# Designing a nanobody against an OmpA-like domain

The target is an OmpA-like domain-containing protein from Leptolyngbya sp. 'hensonii': MLIWVGRLLLLTAGCGSAFLGGTLLAAVYPSEVATEPLVEKLFRLLPQPDPFRVTLPSDILFNDSQSLLRSGAQPILDSILPELQPYQKATIRIAAHTDDIGNSRDNSELSLRQALAIRQYLASRVKEGYHWVILGYGSSYPLTENTSNSNRQRNRRIEITIEPD

The starting nanobody, numbered sequentially along its chain: QVQLVESGGGLVQAGGSLRLSCAASGSISRIFVMGWYRQAPGKQREVVATSFYNGYTRYADSVKGRFTISRDNDKNTVDLQMNNLKPEDTADYYCRAIVLEEDGWLDLYWGQGTQVTVSS

The two are predicted to dock like this:
């Protein structure tokens, strides 16, 4: 039997997961061992739950370098609320990112507070039973190089993922 | 990128009707919200009608019963049927949409506006 070697799946003797705040990270995939190319091909062909994912520019939610939601943020965040309503249980991930202006500690703290502000807004408007994962990545994971104002604007972003249980 | 283009504005007498249309084009995966705002001279922009992704609609109190918002998800259009128009309905009317783009970005877009004038 060929061992599984790939970037998409870890094969373990069980569901090997890191839990953060009760979040279930392990997606249960076929435990059978396969080569990396075959496993990747089969994985893409299998039906999978489709988590809801969006990326929002931070600038439509927050003023520059702030973590207080703008008044204009409400209709935008409200548009996401219906995606939560069908689920009894789900994990909601909110990851915030900055550009590279400023130092890395301040950027991580700002992005964490931004993700928290979004969580506070959404959680007050939905039922209990969701697990929230709040991530402040600062400037650590840029989408593009921080070499222009346009590129820095793209890096200032919030990623929200809704994963049904 | 997404663009919103309004049409259907014009001059109409009080009691008359007008139909506004807004078409969204570009790299659109889904439109979460489409709606109409208006701004009369010397006043702040206000919401008129909103069509939500889940089919719900919402109207400003001043237009309830007279205006009807409808959307066509196949054409990415939202229309505002305006009946029994009053002079106080005179304003620039703007389309706004909250759009999930094909690259996974969710962003807010405005149209350029269309003028509605209701004469007495």
């Amino acid at each position: 039997m060929l061992i599984w070697v790939g970037r998409l799946l870890l094969l373990t003797a069980g569901c090997g997961s890191a839990f953060l705040g009760g979040t279930l990270l392990a997606a249960v995939y076929p435990s059978e061992v396969a080569t990396e190319p075959l496993v990747e091909k089969l994985f893409r062909l299998l039906p999978q739950p489709d988590p809801f994912r969006v990326t929002l520019p931070s600038d439509i939610l927050f003023n520059d370098s702030q973590s207080l939601l703008r008044s204009g943020a409400q209709p935008i965040l409200d548009s996401i609320l219906p995606e939560l309503q069908p689920y009894q249980k789900a994990t909601i991930r909110i990851a915030a990112h900055t550009d590279d202006i400023g130092n890395s500690r301040d950027n991580s703290e700002l992005s964490l507070r931004q993700a928290l502000a979004i969580r506070q807004y959404l959680a007050s408007r939905v039922k209990e039973g969701y697990h929230w994962v709040i991530l402040g990545y600062g400037s650590s994971y840029p989408l593009t190089e921080n070499t222009s104002n346009s590129n820095r604007q793209r890096n200032r972003r919030i990623e929200i993922t809704i994963e049904p249980d | 990128q997404v663009q919103l283009v309004e049409s259907g504005g014009g001059l109409v007498q009080a009691g008359g009707s007008l139909r506004l249309s807004c078409a969204a084009s570009g790299s659109i995966s889904r439109i979460f919200v489409m709606g109409w705002y208006r701004q009369a001279p010397g006043k702040q922009r206000e919401v008129v009608a909103t069509s939500f992704y889940n089919g719900y609609t919402r109207y400003a109190d001043s237009v309830k019963g007279r205006f009807t918002i409808s959307r066509d998800n196949d054409k990415n259009t939202v229309d505002l049927q305006m009946n029994n128009l009053k002079p106080e309905d005179t304003a620039d009317y703007y389309c706004r949409a909250i759009v999930l783009e094909e690259d996974g970005w969710l962003d807010l877009y405005w149209g350029q506006g269309t003028q509605v004038t209701v004469s007495s």

All structures here, and all verdicts on whether a substitution strengthens, weakens or maintains binding, are computed rather than measured.

1. Problem: Binder F32, in CDR1, rests against target F52 and S79. What does F to L at position 32 do? Solution: Predicted affinity rises sharply, and the substitution is kept. L32 retains only S79, while binder V33 and F52 also reach S79 and binder N54 meets target P82. Binder I98 and D107 lose target P75 and P57, respectively. The smaller side chain may let CDR1 and CDR2 settle against the target helix.

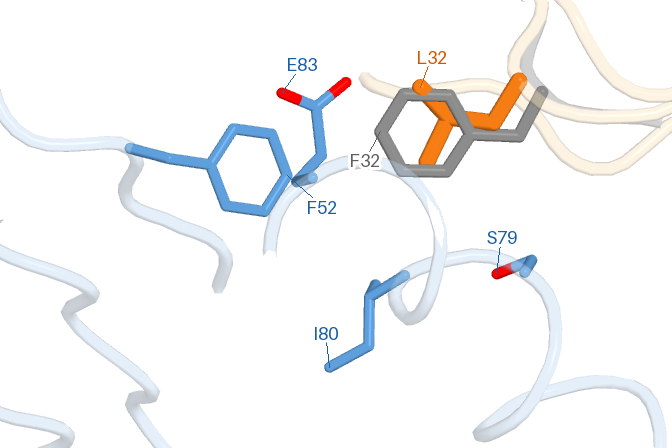
F to L at position 32, with the old side chain gray, the new one orange, and target F52, S79, I80 and E83 blue. In every panel, a dashed line is a polar contact in that particular model; the text counts only contacts that most of the models share.

2. Problem: Binder N54, in CDR2, lies against target P82. How does N to D at position 54 fare? Solution: The design is a far poorer predicted binder than the best so far. It has no reliable modelled pose, so a penalty for the added negative charge is only a guess.

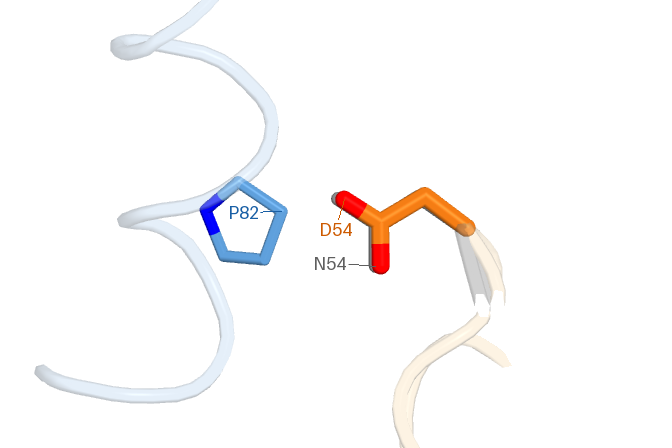
N to D at position 54, overlaid on the earlier pose beside target P82.

3. Problem: Binder L106, in CDR3, touches target V54 and L56, and its backbone hydrogen-bonds to that of T55. What follows from L to Y at position 106? Solution: Predicted affinity falls steeply, and the nanobody's placement becomes uncertain. Tyrosine may be too bulky or polar for this hydrophobic spot.

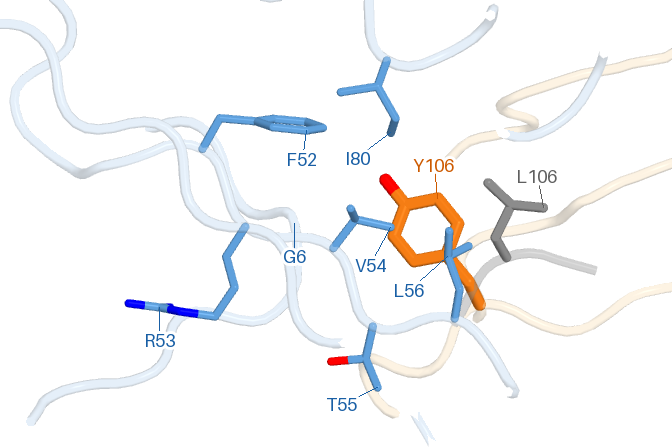
L to Y at position 106, near target V54, T55 and L56.

4. Problem: Binder I98, in CDR3, contacts target I76 and S79. Does I to L at position 98 matter? Solution: By the model, this design is much less likely to bind. No dependable pose emerges. Since the two residues are isomers, isoleucine's particular branching probably matters.

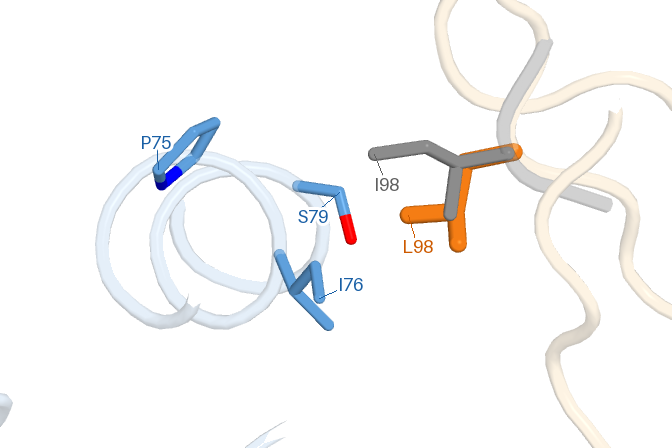
I to L at position 98, overlaid on the earlier pose with target P75, I76 and S79.

5. Problem: Binder R96, at the base of CDR3, only grazes target P75. What about R to G at position 96? Solution: The substitution is predicted to be very harmful. G96 has no consistent target contact. Binder Y53 gains a hydrogen bond to target E83, but binder L100 and L108 lose target F52 and I76, respectively. Arginine may help hold the loop in shape.

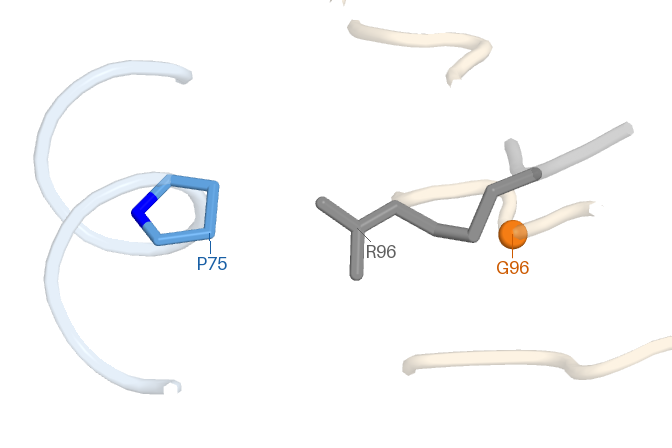
R to G at position 96, near target P75.

6. Problem: Binder N54 sits on target P82. What happens with N to F at position 54? Solution: Predicted affinity falls. F54 still touches P82, so the contacts offer little explanation, though the site may prefer a small, neutral, polar residue.

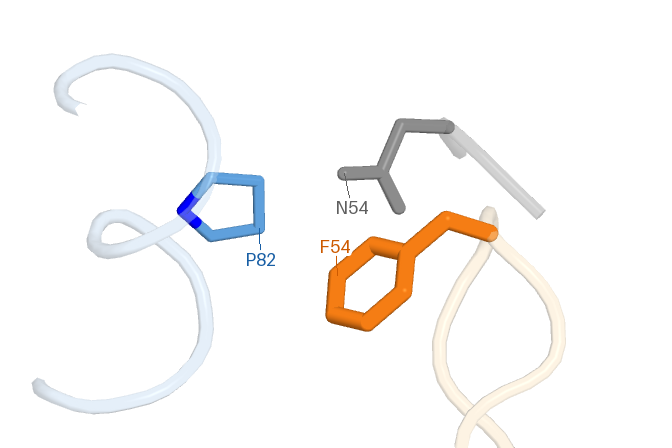
N to F at position 54, beside target P82.

7. Problem: Binder L100, in CDR3, leans on F52 and V54 of a target strand. How does L to F at position 100 compare? Solution: It gives a much poorer predicted binder. F100 keeps both contacts and adds target R53, but the ring may be too large to sit comfortably.

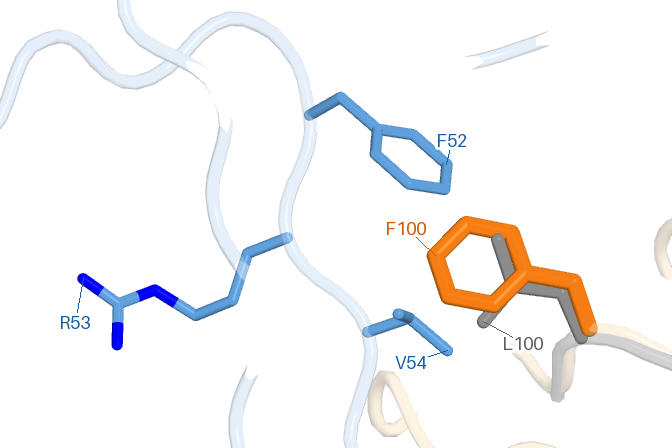
L to F at position 100, with target F52, R53 and V54.

8. Problem: Binder R96 brushes target P75. What does R to L at position 96 bring? Solution: Predicted affinity drops far below that of the best design so far. L96 makes no lasting target contact. With glycine and leucine both costly, arginine plausibly has a structural role that the interface contacts do not reveal.

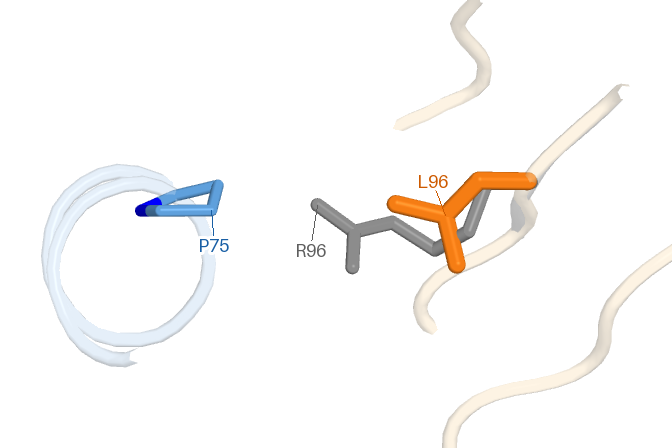
R to L at position 96, near target P75.

9. Problem: Binder L100 touches target F52 and V54. What comes of L to V at position 100? Solution: Predicted affinity rises, making this the best design so far. V100 keeps only V54, while binder L106 gains target I76. A shorter side chain may let CDR3 seat more snugly, which also fits the phenylalanine result.

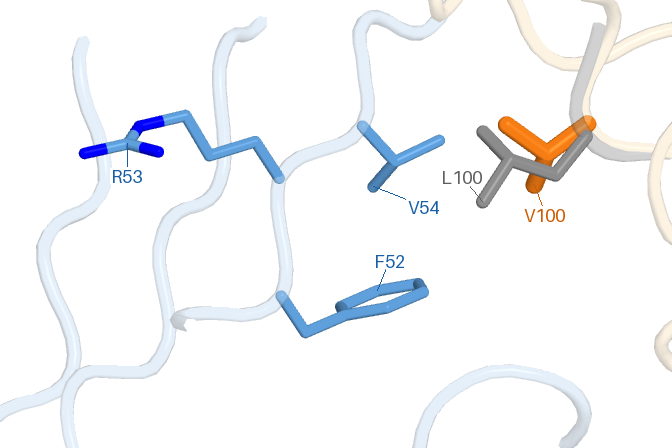
L to V at position 100, with target F52, R53 and V54.

10. Problem: Binder L106 now touches target V54, L56 and I76, alongside its backbone bond to T55. What is the effect of L to G at position 106? Solution: Binding becomes far less likely, by the model, and no convincing complex forms. Glycine presumably empties the hydrophobic site and loosens the paired backbone.

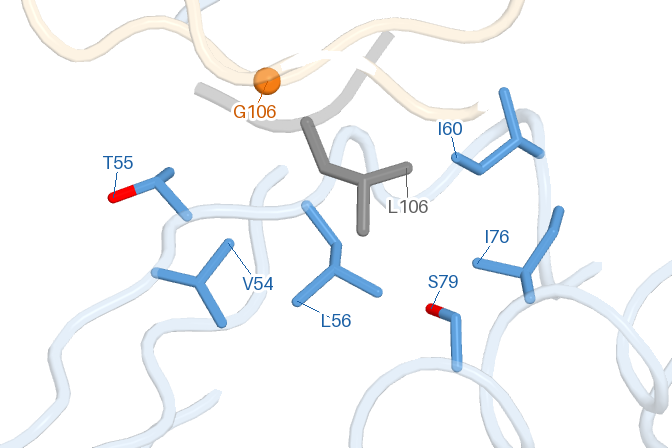
L to G at position 106, overlaid on the earlier pose with target V54, T55, L56 and I76.

11. Problem: Binder N54 now hydrogen-bonds to target Q85 as well as touching P82. How does N to F at position 54 fare in this setting? Solution: It is again predicted to be harmful. F54 keeps P82, but its side chain cannot hydrogen-bond to Q85, which may be part of the cost.

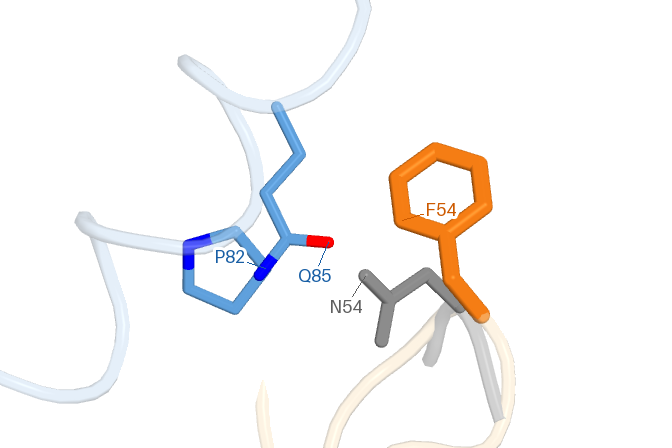
N to F at position 54, with target P82 and Q85.

12. Problem: Binder L106 nestles among target V54, L56 and I76 and pairs with the T55 backbone. What about L to K at position 106? Solution: Predicted affinity plunges, leaving no trustworthy pose. Burying a charge is probably costly here, and tyrosine, glycine and lysine together suggest a site matched to leucine's size and greasiness.

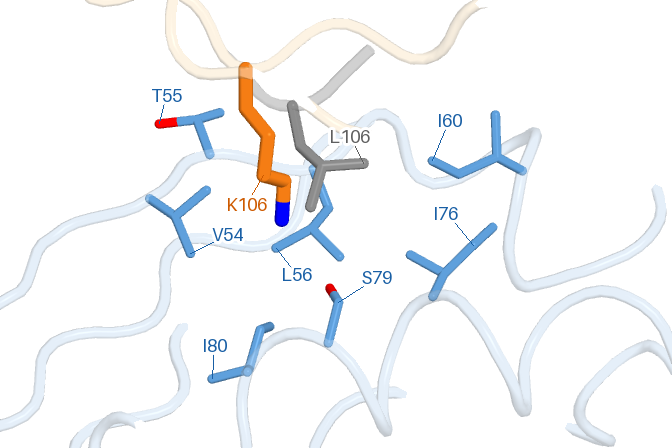
L to K at position 106, overlaid on the earlier pose with target V54, T55, L56 and I76.

13. Problem: Binder Y53, in CDR2, lies against target P82 and E83 and hydrogen-bonds to the latter. What does Y to S at position 53 do? Solution: The design is a better predicted binder and is carried forward. S53 only skims those residues, and the hydrogen bond is gone. The contacts do not explain the gain, though less bulk may ease crowding at the helix.

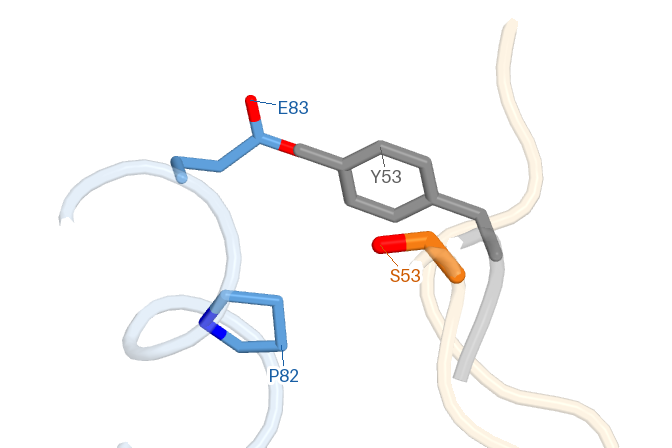
Y to S at position 53, with target P82 and E83.

14. Problem: Binder G104, in CDR3, shares a backbone hydrogen bond with target T55. How does G to T at position 104 turn out? Solution: Predicted affinity falls. Yet T104 keeps that bond and adds another to T55, while binder R30 and L32 gain packing against target E83 and binder S53 hydrogen-bonds to it. Perhaps the loop needs a backbone shape that glycine adopts more easily.

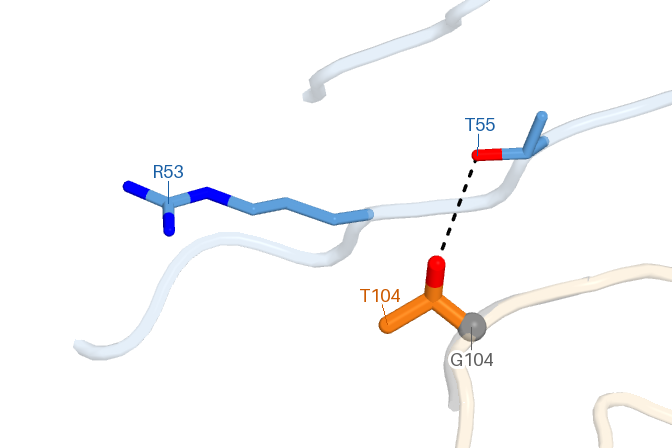
G to T at position 104, near target R53 and T55.

15. Problem: Binder N54 contacts target P82 and hydrogen-bonds to Q85. What follows from N to V at position 54? Solution: The model makes this design less likely to bind than the best so far. V54 retains P82 but loses Q85. Taken with aspartate and phenylalanine, this suggests a preference for the neutral amide.

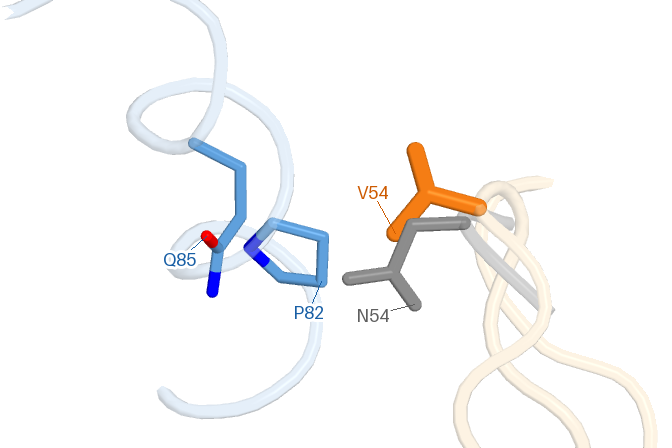
N to V at position 54, with target P82 and Q85.

16. Problem: Binder L32 rests on target S79. What happens with L to Y at position 32? Solution: The substitution is predicted to be highly harmful, and the pose is uncertain. As leucine also beats phenylalanine here, an aromatic ring probably crowds the helix.

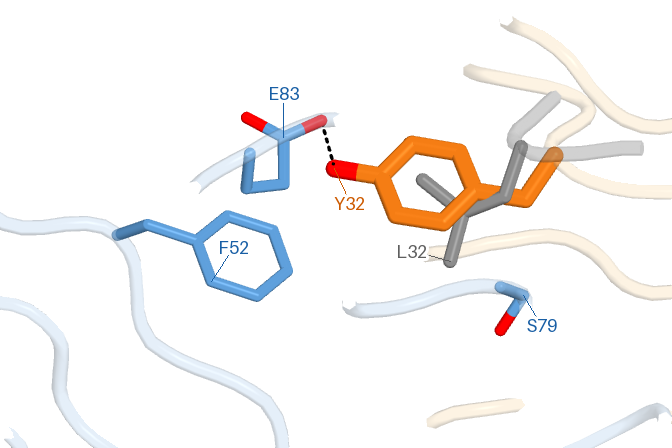
L to Y at position 32, with target F52, S79 and E83.

The overall best is design 13, a far better predicted binder than the start, with a confidently modelled interface. It combines F to L at position 32, L to V at position 100 and Y to S at position 53.

Its sequence: QVQLVESGGGLVQAGGSLRLSCAASGSISRILVMGWYRQAPGKQREVVATSFSNGYTRYADSVKGRFTISRDNDKNTVDLQMNNLKPEDTADYYCRAIVVEEDGWLDLYWGQGTQVTVSS

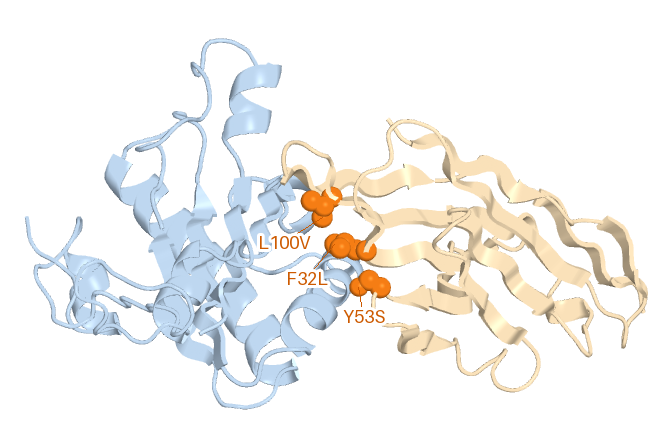
The final complex, with the target pale blue, the binder pale orange and the substituted side chains as orange spheres.

The predictions favor a binder that grips both a strand and a neighboring helix of this target. At the strand, binder G104 and L106 pair with the backbone of target T55, and the leucine side chain sits among target V54, L56 and I76. Binder W105 spans target T55, L56, P57, L143, R154 and R157, and binder L108 covers target I60 and I76, though neither position is varied here.

At the helix, binder L32, V33, F52 and I98 gather around target S79, and binder N54 offers a neutral amide to target Q85. Binder R30 and R58, also untested, form salt bridges with target E83 and D78, respectively.

The model prefers modest side chains at binder positions 32, 53 and 100 (leucine, serine and valine), with N54, R96, I98, G104 and L106 left in place. It disfavors aromatic rings at 32, 53, 54, 100 and 106, aspartate at 54 and lysine at 106. Extra contacts alone are a poor guide here, since every substitution that raises predicted affinity makes a side chain smaller.